Mutating a nanobody against ribosomal protein uL29

A glutamine on one of the target's helices sat amid the binding site, touched by two loops of the starting nanobody. The target was large ribosomal subunit protein uL29 from Bacteroidota. All structures and binding changes described here were predicted by computation, and none was observed in an experiment.

Target sequence: MATKKFLELQDFSDSDLQSELETTQGQYQKLKFDHAVKGLDNPLVLREVRRDIARLQTEIRRREVANMSEEQLAKRSKIRNRRRK

Starting nanobody: QVQLVESGGGLVQAGGSLRLSCAASGRDFSFDVMGWYRQAPGKQRELVAAILNVLSANYGDFVKGRFTISRGNAKNTVYLQMNSLSVEDTAVYYCAATDNPEAFGSQSSEEDYDYWGQGTQVTVSS

Structure prediction before any mutation:
Amino acid sequence: MATKKFLELQDFSDSDLQSELETTQGQYQKLKFDHAVKGLDNPLVLREVRRDIARLQTEIRRREVANMSEEQLAKRSKIRNRRRK
Amino acid sequence: QVQLVESGGGLVQAGGSLRLSCAASGRDFSFDVMGWYRQAPGKQRELVAAILNVLSANYGDFVKGRFTISRGNAKNTVYLQMNSLSVEDTAVYYCAATDNPEAFGSQSSEEDYDYWGQGTQVTVSS
Repeated sequence: MATKKFLELQDFSDSDLQSELETTQGQYQKLKFDHAVKGLDNPLVLREVRRDIARLQTEIRRREVANMSEEQLAKRSKIRNRRRK
Repeated sequence: QVQLVESGGGLVQAGGSLRLSCAASGRDFSFDVMGWYRQAPGKQRELVAAILNVLSANYGDFVKGRFTISRGNAKNTVYLQMNSLSVEDTAVYYCAATDNPEAFGSQSSEEDYDYWGQGTQVTVSS
């Protein structure tokens, strides 16, 4: 199913992305509960929602990395240096 | 009391555009599948568009990229942007909602939706 999903996410604020993630996670939990109790008529919806959650989390993570402070980046570099020893 | 109220319908010339809005109230619609159906005189009600979340929307085959469904930040409002309208798009457009996410399948039908608006008339003149 071809859509413009990535482009629509770029227009969202960080708080809107977090709100969409929470909403989509709620939809996923309801589907999982319904499946466990009575089975799903259309299990493809469960996969689609799980994929949507992953896409939202990826964009949120991308923005978090882009906004990392110098202290956070220095902490990551320090961890890499310790691994070599 | 649950209520869905459509707006934005009217008369438009072929090739024109309209934007329909639907406001839902009376409970939390955050997890609902919301959508638009239409019914022309003497025809069965047919799916125009359905939206599960910001990343998942389905459209009827006749839409052919001309319409876009979207949802407001508060989750209780859904919109339908209709472009490149033709006479065949003349119908009453209904907003619908259900709290069952399985209704967002390729097999969804009007029977899967629990709540309906009163409809808004769209008339496309040649």

Residues are numbered sequentially along each chain, with no antibody numbering scheme, which makes that glutamine Q27. Each variant was built on and compared with the reference, meaning the best design up to that point.

1. The first variant changed P to L at position 101 in CDR3, where proline had rested against target K30 and L31. The mutation was predicted to improve binding, and the variant became the reference. Leucine touched target Q27 and L31, while binder N58 lost its contact with target M1. The longer nonpolar side chain probably fitted this helical surface better.

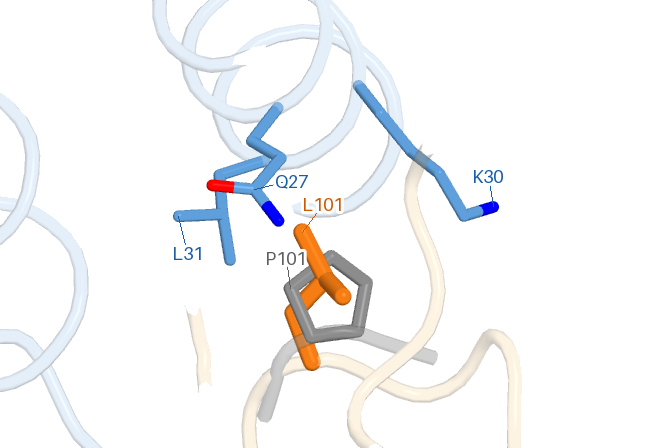
P to L at position 101, with the old side chain in gray, the new one in orange, and target Q27, K30 and L31 in blue. Dashes in these pictures mark polar contacts in a single prediction; only those that persist from model to model count as bonds in the text.

2. Two CDR2 mutations came together, L to T at position 52 and N to S at position 53. L52 had packed against target Q27 and hydrogen-bonded to it through the backbone, while N53 had hydrogen-bonded to target Q27 and D52. The variant scored far below the reference. It could not be placed reliably on the target, so a loss of reach with the shorter side chains is only a possible explanation.

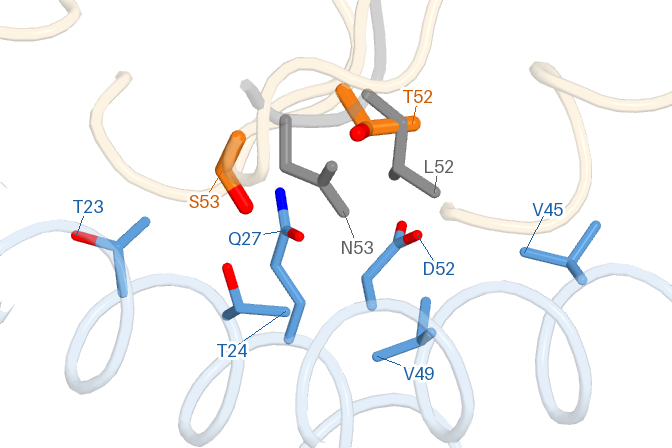
L to T at position 52 and N to S at position 53, laid onto the reference pose near target Q27, V49 and D52.

3. L to V at position 101 replaced the leucine lying against target Q27 and L31. Predicted affinity decreased, and leucine stayed. Valine touched only target L31, suggesting that a side chain one carbon shorter could not span both residues.

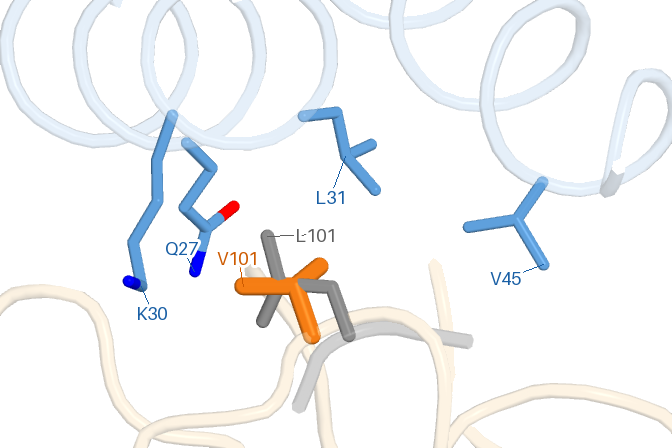
L to V at position 101, with target Q27, K30, L31 and V45.

4. This variant combined F to L at position 31 in CDR1 with G to A at position 105 in CDR3. The phenylalanine had covered target T23, G26 and Q27, and the glycine had no stable contact. The pair scored above the reference, and both mutations were carried forward. Binder L31 kept the same partners and added a backbone hydrogen bond to Q27, A105 grazed target L44 and V45, and binder E102 gained packing and a hydrogen bond with target H35. The smaller leucine may have let CDR1 settle closer, although neither mutation was tested alone.

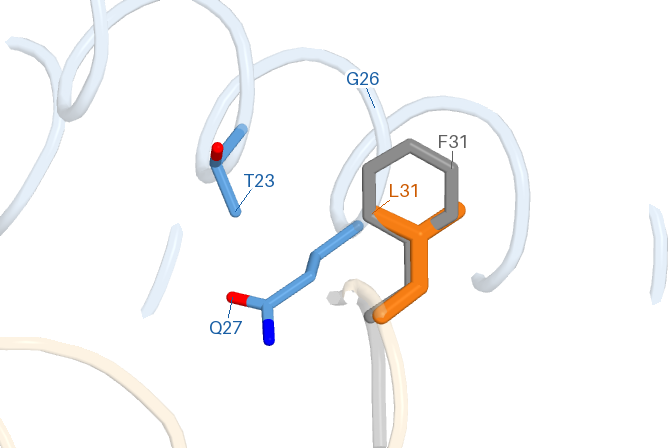
F to L at position 31, with target T23, G26 and Q27.

5. Next came L to Y at position 52 and V to N at position 54. L52 had engaged target Q27, and V54 had sat against target F12 and E20. Predicted affinity decreased sharply. Tyrosine kept the backbone bond to Q27, touched target V49 and hydrogen-bonded to target D52, while asparagine made a backbone bond to E20 but no longer met F12. Binder L31 also lost its bond to Q27, and binder L55 its contact with target R55. The new polar contacts apparently did not make up for the disturbed fit.

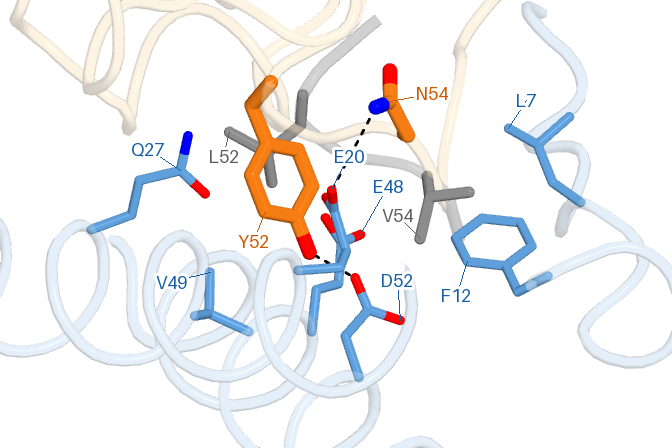
L to Y at position 52 and V to N at position 54, with target F12, E20, Q27, V49 and D52.

6. L to F at position 52 was paired with E to R at position 102 in CDR3. In the reference, the leucine lay against target Q27 and the glutamate hydrogen-bonded to target H35. The pair was predicted to impair binding severely, and no dependable binding geometry emerged. The ring may have crowded CDR2, or the charge reversal may have been unfavorable, but the two effects could not be separated.

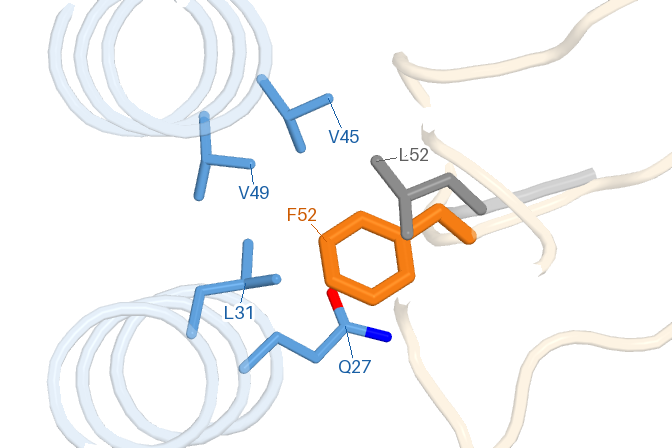
L to F at position 52, with target Q27, L31, V45 and V49.

7. S to T at position 109 altered a CDR3 residue with no lasting target contact. The variant scored about level with the reference and was not kept. Threonine made no lasting contact either, so its extra methyl group presumably had nothing to act on.

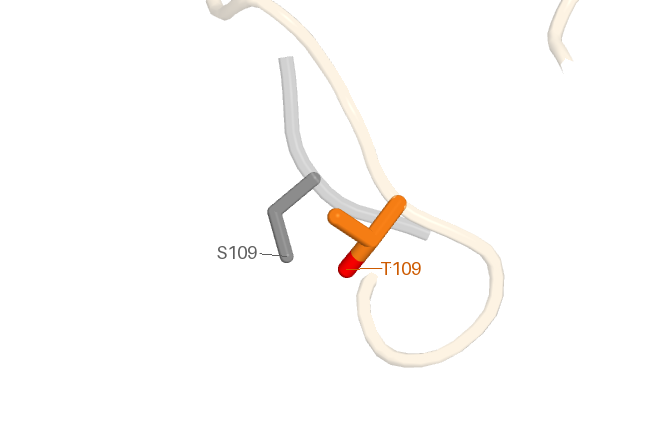
S to T at position 109, with no target residue near enough to be drawn.

8. In CDR2, V to A at position 54 came with A to T at position 57. The valine had touched target F12 and E20, whereas A57 had no regular partner. Predicted affinity increased, and this variant became the reference. A54 retained both contacts and added a backbone hydrogen bond to E20, T57 stayed off the interface, and binder L55 lost its contact with target R55. Less bulk at position 54 may have brought the backbone closer without giving up F12, though an indirect contribution from T57 remained possible.

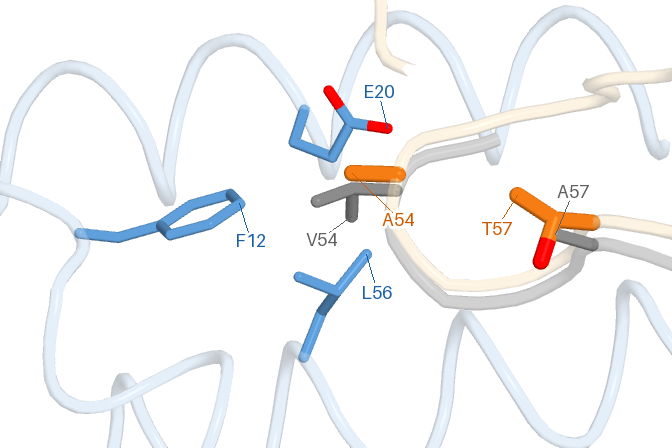
V to A at position 54 and A to T at position 57, with target F12, E20 and L56.

9. This variant carried S to Y at position 56 in CDR2 and L to N at position 101. The serine had hydrogen-bonded to target D52, and the leucine by now lay across target Q27, K30 and L31. It scored far below the reference, with a placement too uncertain to read contacts from. Polar asparagine was plausibly a poor substitute for leucine's packing, but the tyrosine could also have contributed.

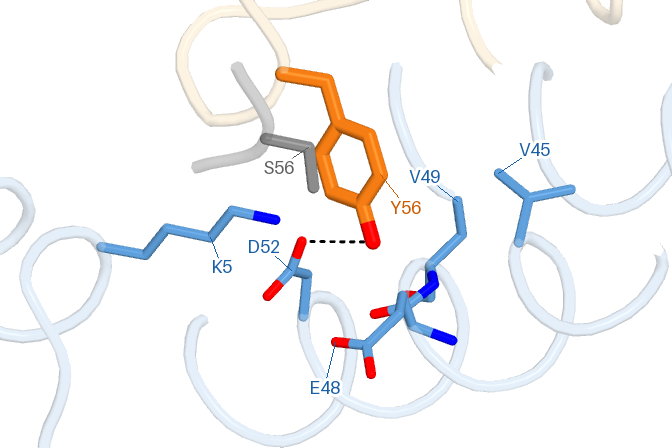
S to Y at position 56, with target K5, V45, E48, V49 and D52.

10. E to T at position 102 removed a glutamate that, in the current reference, leaned on L40 in a target loop. Predicted affinity was essentially unchanged, and glutamate stayed. Threonine touched target N42 instead, suggesting that this position could swap loop contacts and did not need a negative charge.

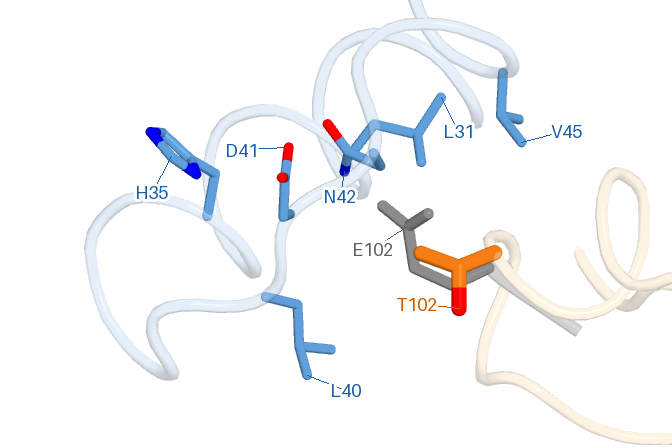
E to T at position 102, with target H35, L40, D41 and N42.

11. N to Y at position 53 was made alongside L to V at position 55. N53 had bridged target Q27 and D52, while L55 had nestled among target K5, L9, D52 and L56, with a backbone hydrogen bond to K5. The mutations were predicted to impair binding greatly, and the variant had no trustworthy pose. Tyrosine may have been too large for the polar bridge, and valine too short to fill leucine's place.

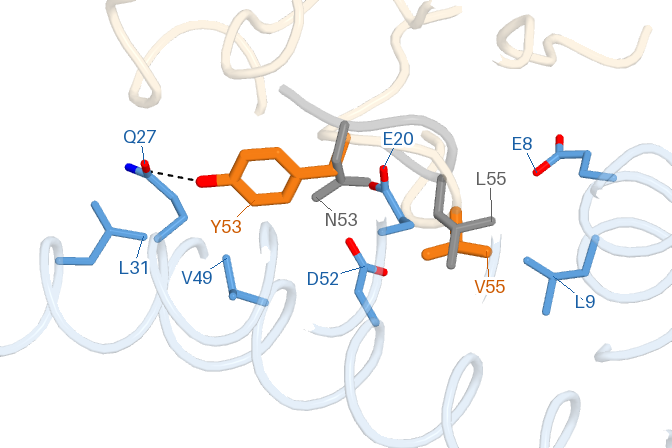
N to Y at position 53 and L to V at position 55, with target L9, Q27 and D52.

12. S to W at position 56 and E to D at position 102 replaced the serine bonded to target D52 and the glutamate touching target L40. The variant scored about the same as the reference, which was retained. Tryptophan lay against target V45 and E48, and aspartate packed and hydrogen-bonded with target H35. Binder A105 gained contact with target L44, while framework K75 lost contact with target T23. The gains may have offset the lost serine bond, and position 56 evidently had room for a large ring.

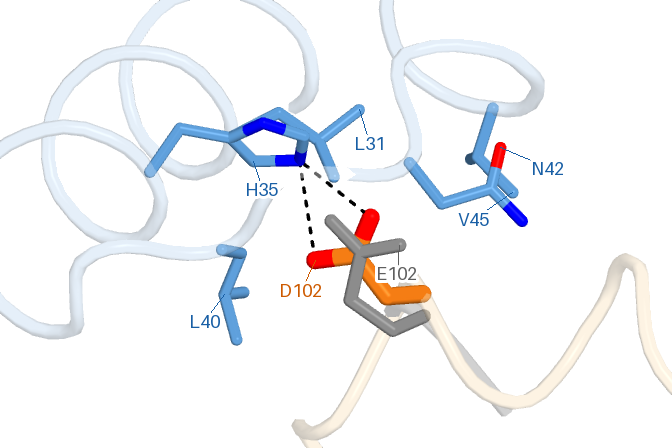
E to D at position 102, with target H35, L40 and N42.

13. L to W at position 101 enlarged the residue spanning target Q27, K30 and L31. Predicted affinity decreased steeply. Tryptophan touched target Q27, L31 and V45, and contacts shifted elsewhere. Binder L31 lost target T23 and its backbone bond to Q27, and took up a contact with target K30, which binder D99 lost. Binder L55 and E102 gained contacts with target R55 and D41, respectively. The bulky ring probably nudged neighboring loops out of a better arrangement.

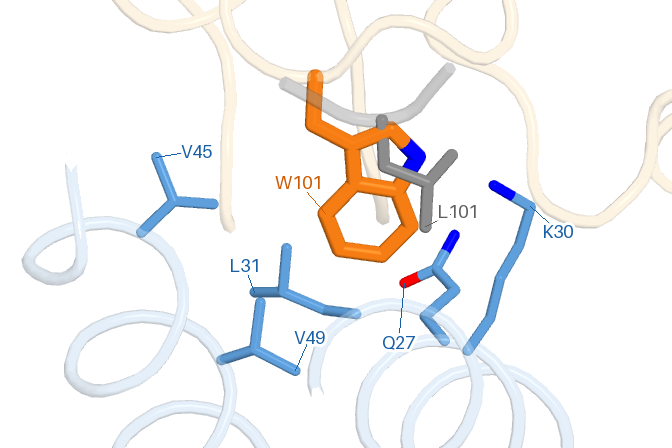
L to W at position 101, with target Q27, K30, L31 and V45.

14. S to N at position 56 was combined with A to L at position 105. The serine had bonded to target D52, and the alanine had only brushed target L44 and V45. This variant scored below the reference. Asparagine hydrogen-bonded to target K5 and D52, and leucine packed against target N42, L44 and V45, so their own contacts did not explain the decline. Binder E102 now met target D41, gaining a bond to its backbone but bringing two negative charges together, which may have carried a cost.

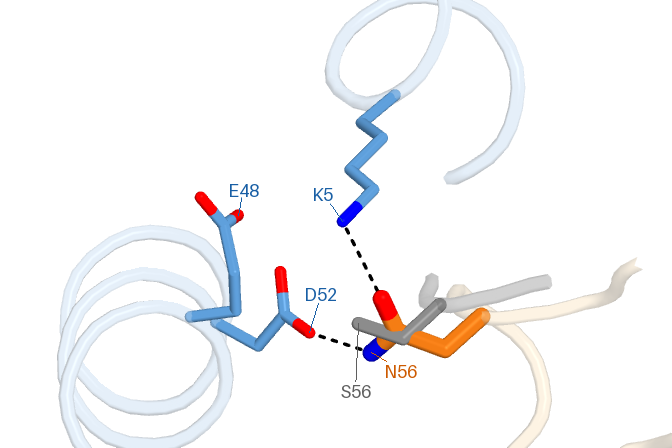
S to N at position 56, with target K5, E48 and D52.

15. N to K at position 53 and L to W at position 55 replaced the bridge between target Q27 and D52 and the leucine seated among target K5, L9, D52 and L56. The pair was predicted to impair binding strongly, and the complex could not be modelled with confidence. Lysine cannot both donate and accept side-chain hydrogen bonds as asparagine does, and tryptophan may have overfilled the leucine's site.

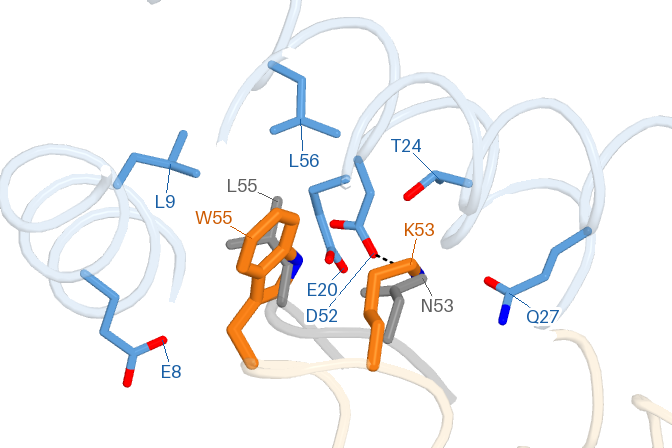
N to K at position 53 and L to W at position 55, with target L9, Q27, D52 and L56.

16. N to H at position 53 and L to D at position 55 again changed the residues bonded to target Q27 and D52 and packed beside target L9 and L56. The variant scored far below the reference. The nanobody adopted a different pose, with histidine against target R61 and aspartate just grazing target Q57. A carboxylate would probably have been unwelcome in the original site, among leucines and next to target D52, although histidine's share was unknown.

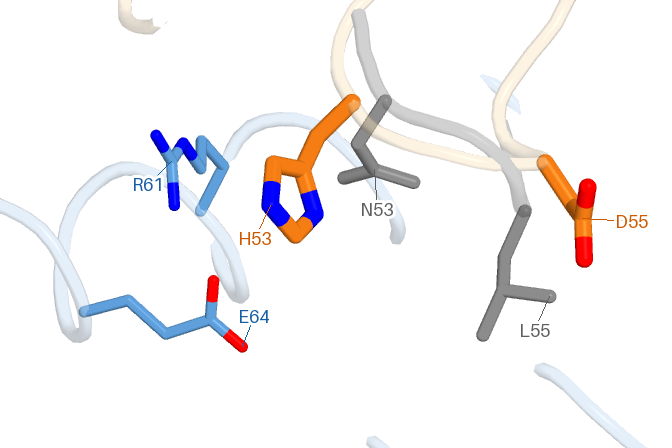
N to H at position 53 and L to D at position 55, with the old binder laid onto the new pose near target R61 and E64.

The best design overall was variant 8. It carried F to L at position 31, V to A at position 54, A to T at position 57, P to L at position 101 and G to A at position 105. It scored far above the starting nanobody, and its interface was predicted with moderate confidence.

Final nanobody: QVQLVESGGGLVQAGGSLRLSCAASGRDFSLDVMGWYRQAPGKQRELVAAILNALSTNYGDFVKGRFTISRGNAKNTVYLQMNSLSVEDTAVYYCAATDNLEAFASQSSEEDYDYWGQGTQVTVSS

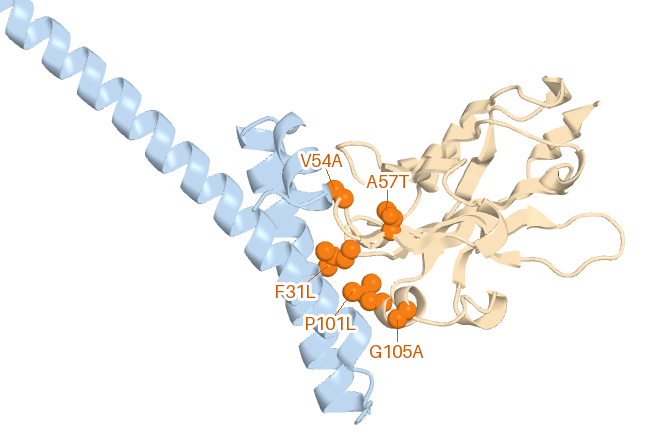
The final complex, with the target in pale blue, the binder in pale orange and side chains that differ from the start as orange spheres.

For this target, the predictions favored surrounding Q27 with binder positions 31, 52, 53 and 101. The cleanest evidence was at 101, where leucine outscored proline, valine and tryptophan in single mutations, pointing to a medium-sized nonpolar side chain. Leucine at 31 and alanine at 54 kept their packing while adding backbone hydrogen bonds, though each arrived with a second mutation. Framework K75 formed a salt bridge with target E20 but was never varied.

In CDR2, the favored arrangement was leucine at 52, asparagine at 53 bridging target Q27 and D52, and leucine at 55 against target L9 and L56. Every variant that changed one of these scored far lower, always as a double mutation. Positions 56, 102 and 109 accepted some substitutions without predicted gain. The predictions therefore favored compact aliphatic packing around an intact polar bridge, and argued against aromatic bulk at 52, 53 or 101 and against shrinking, enlarging or charging the leucine at 55.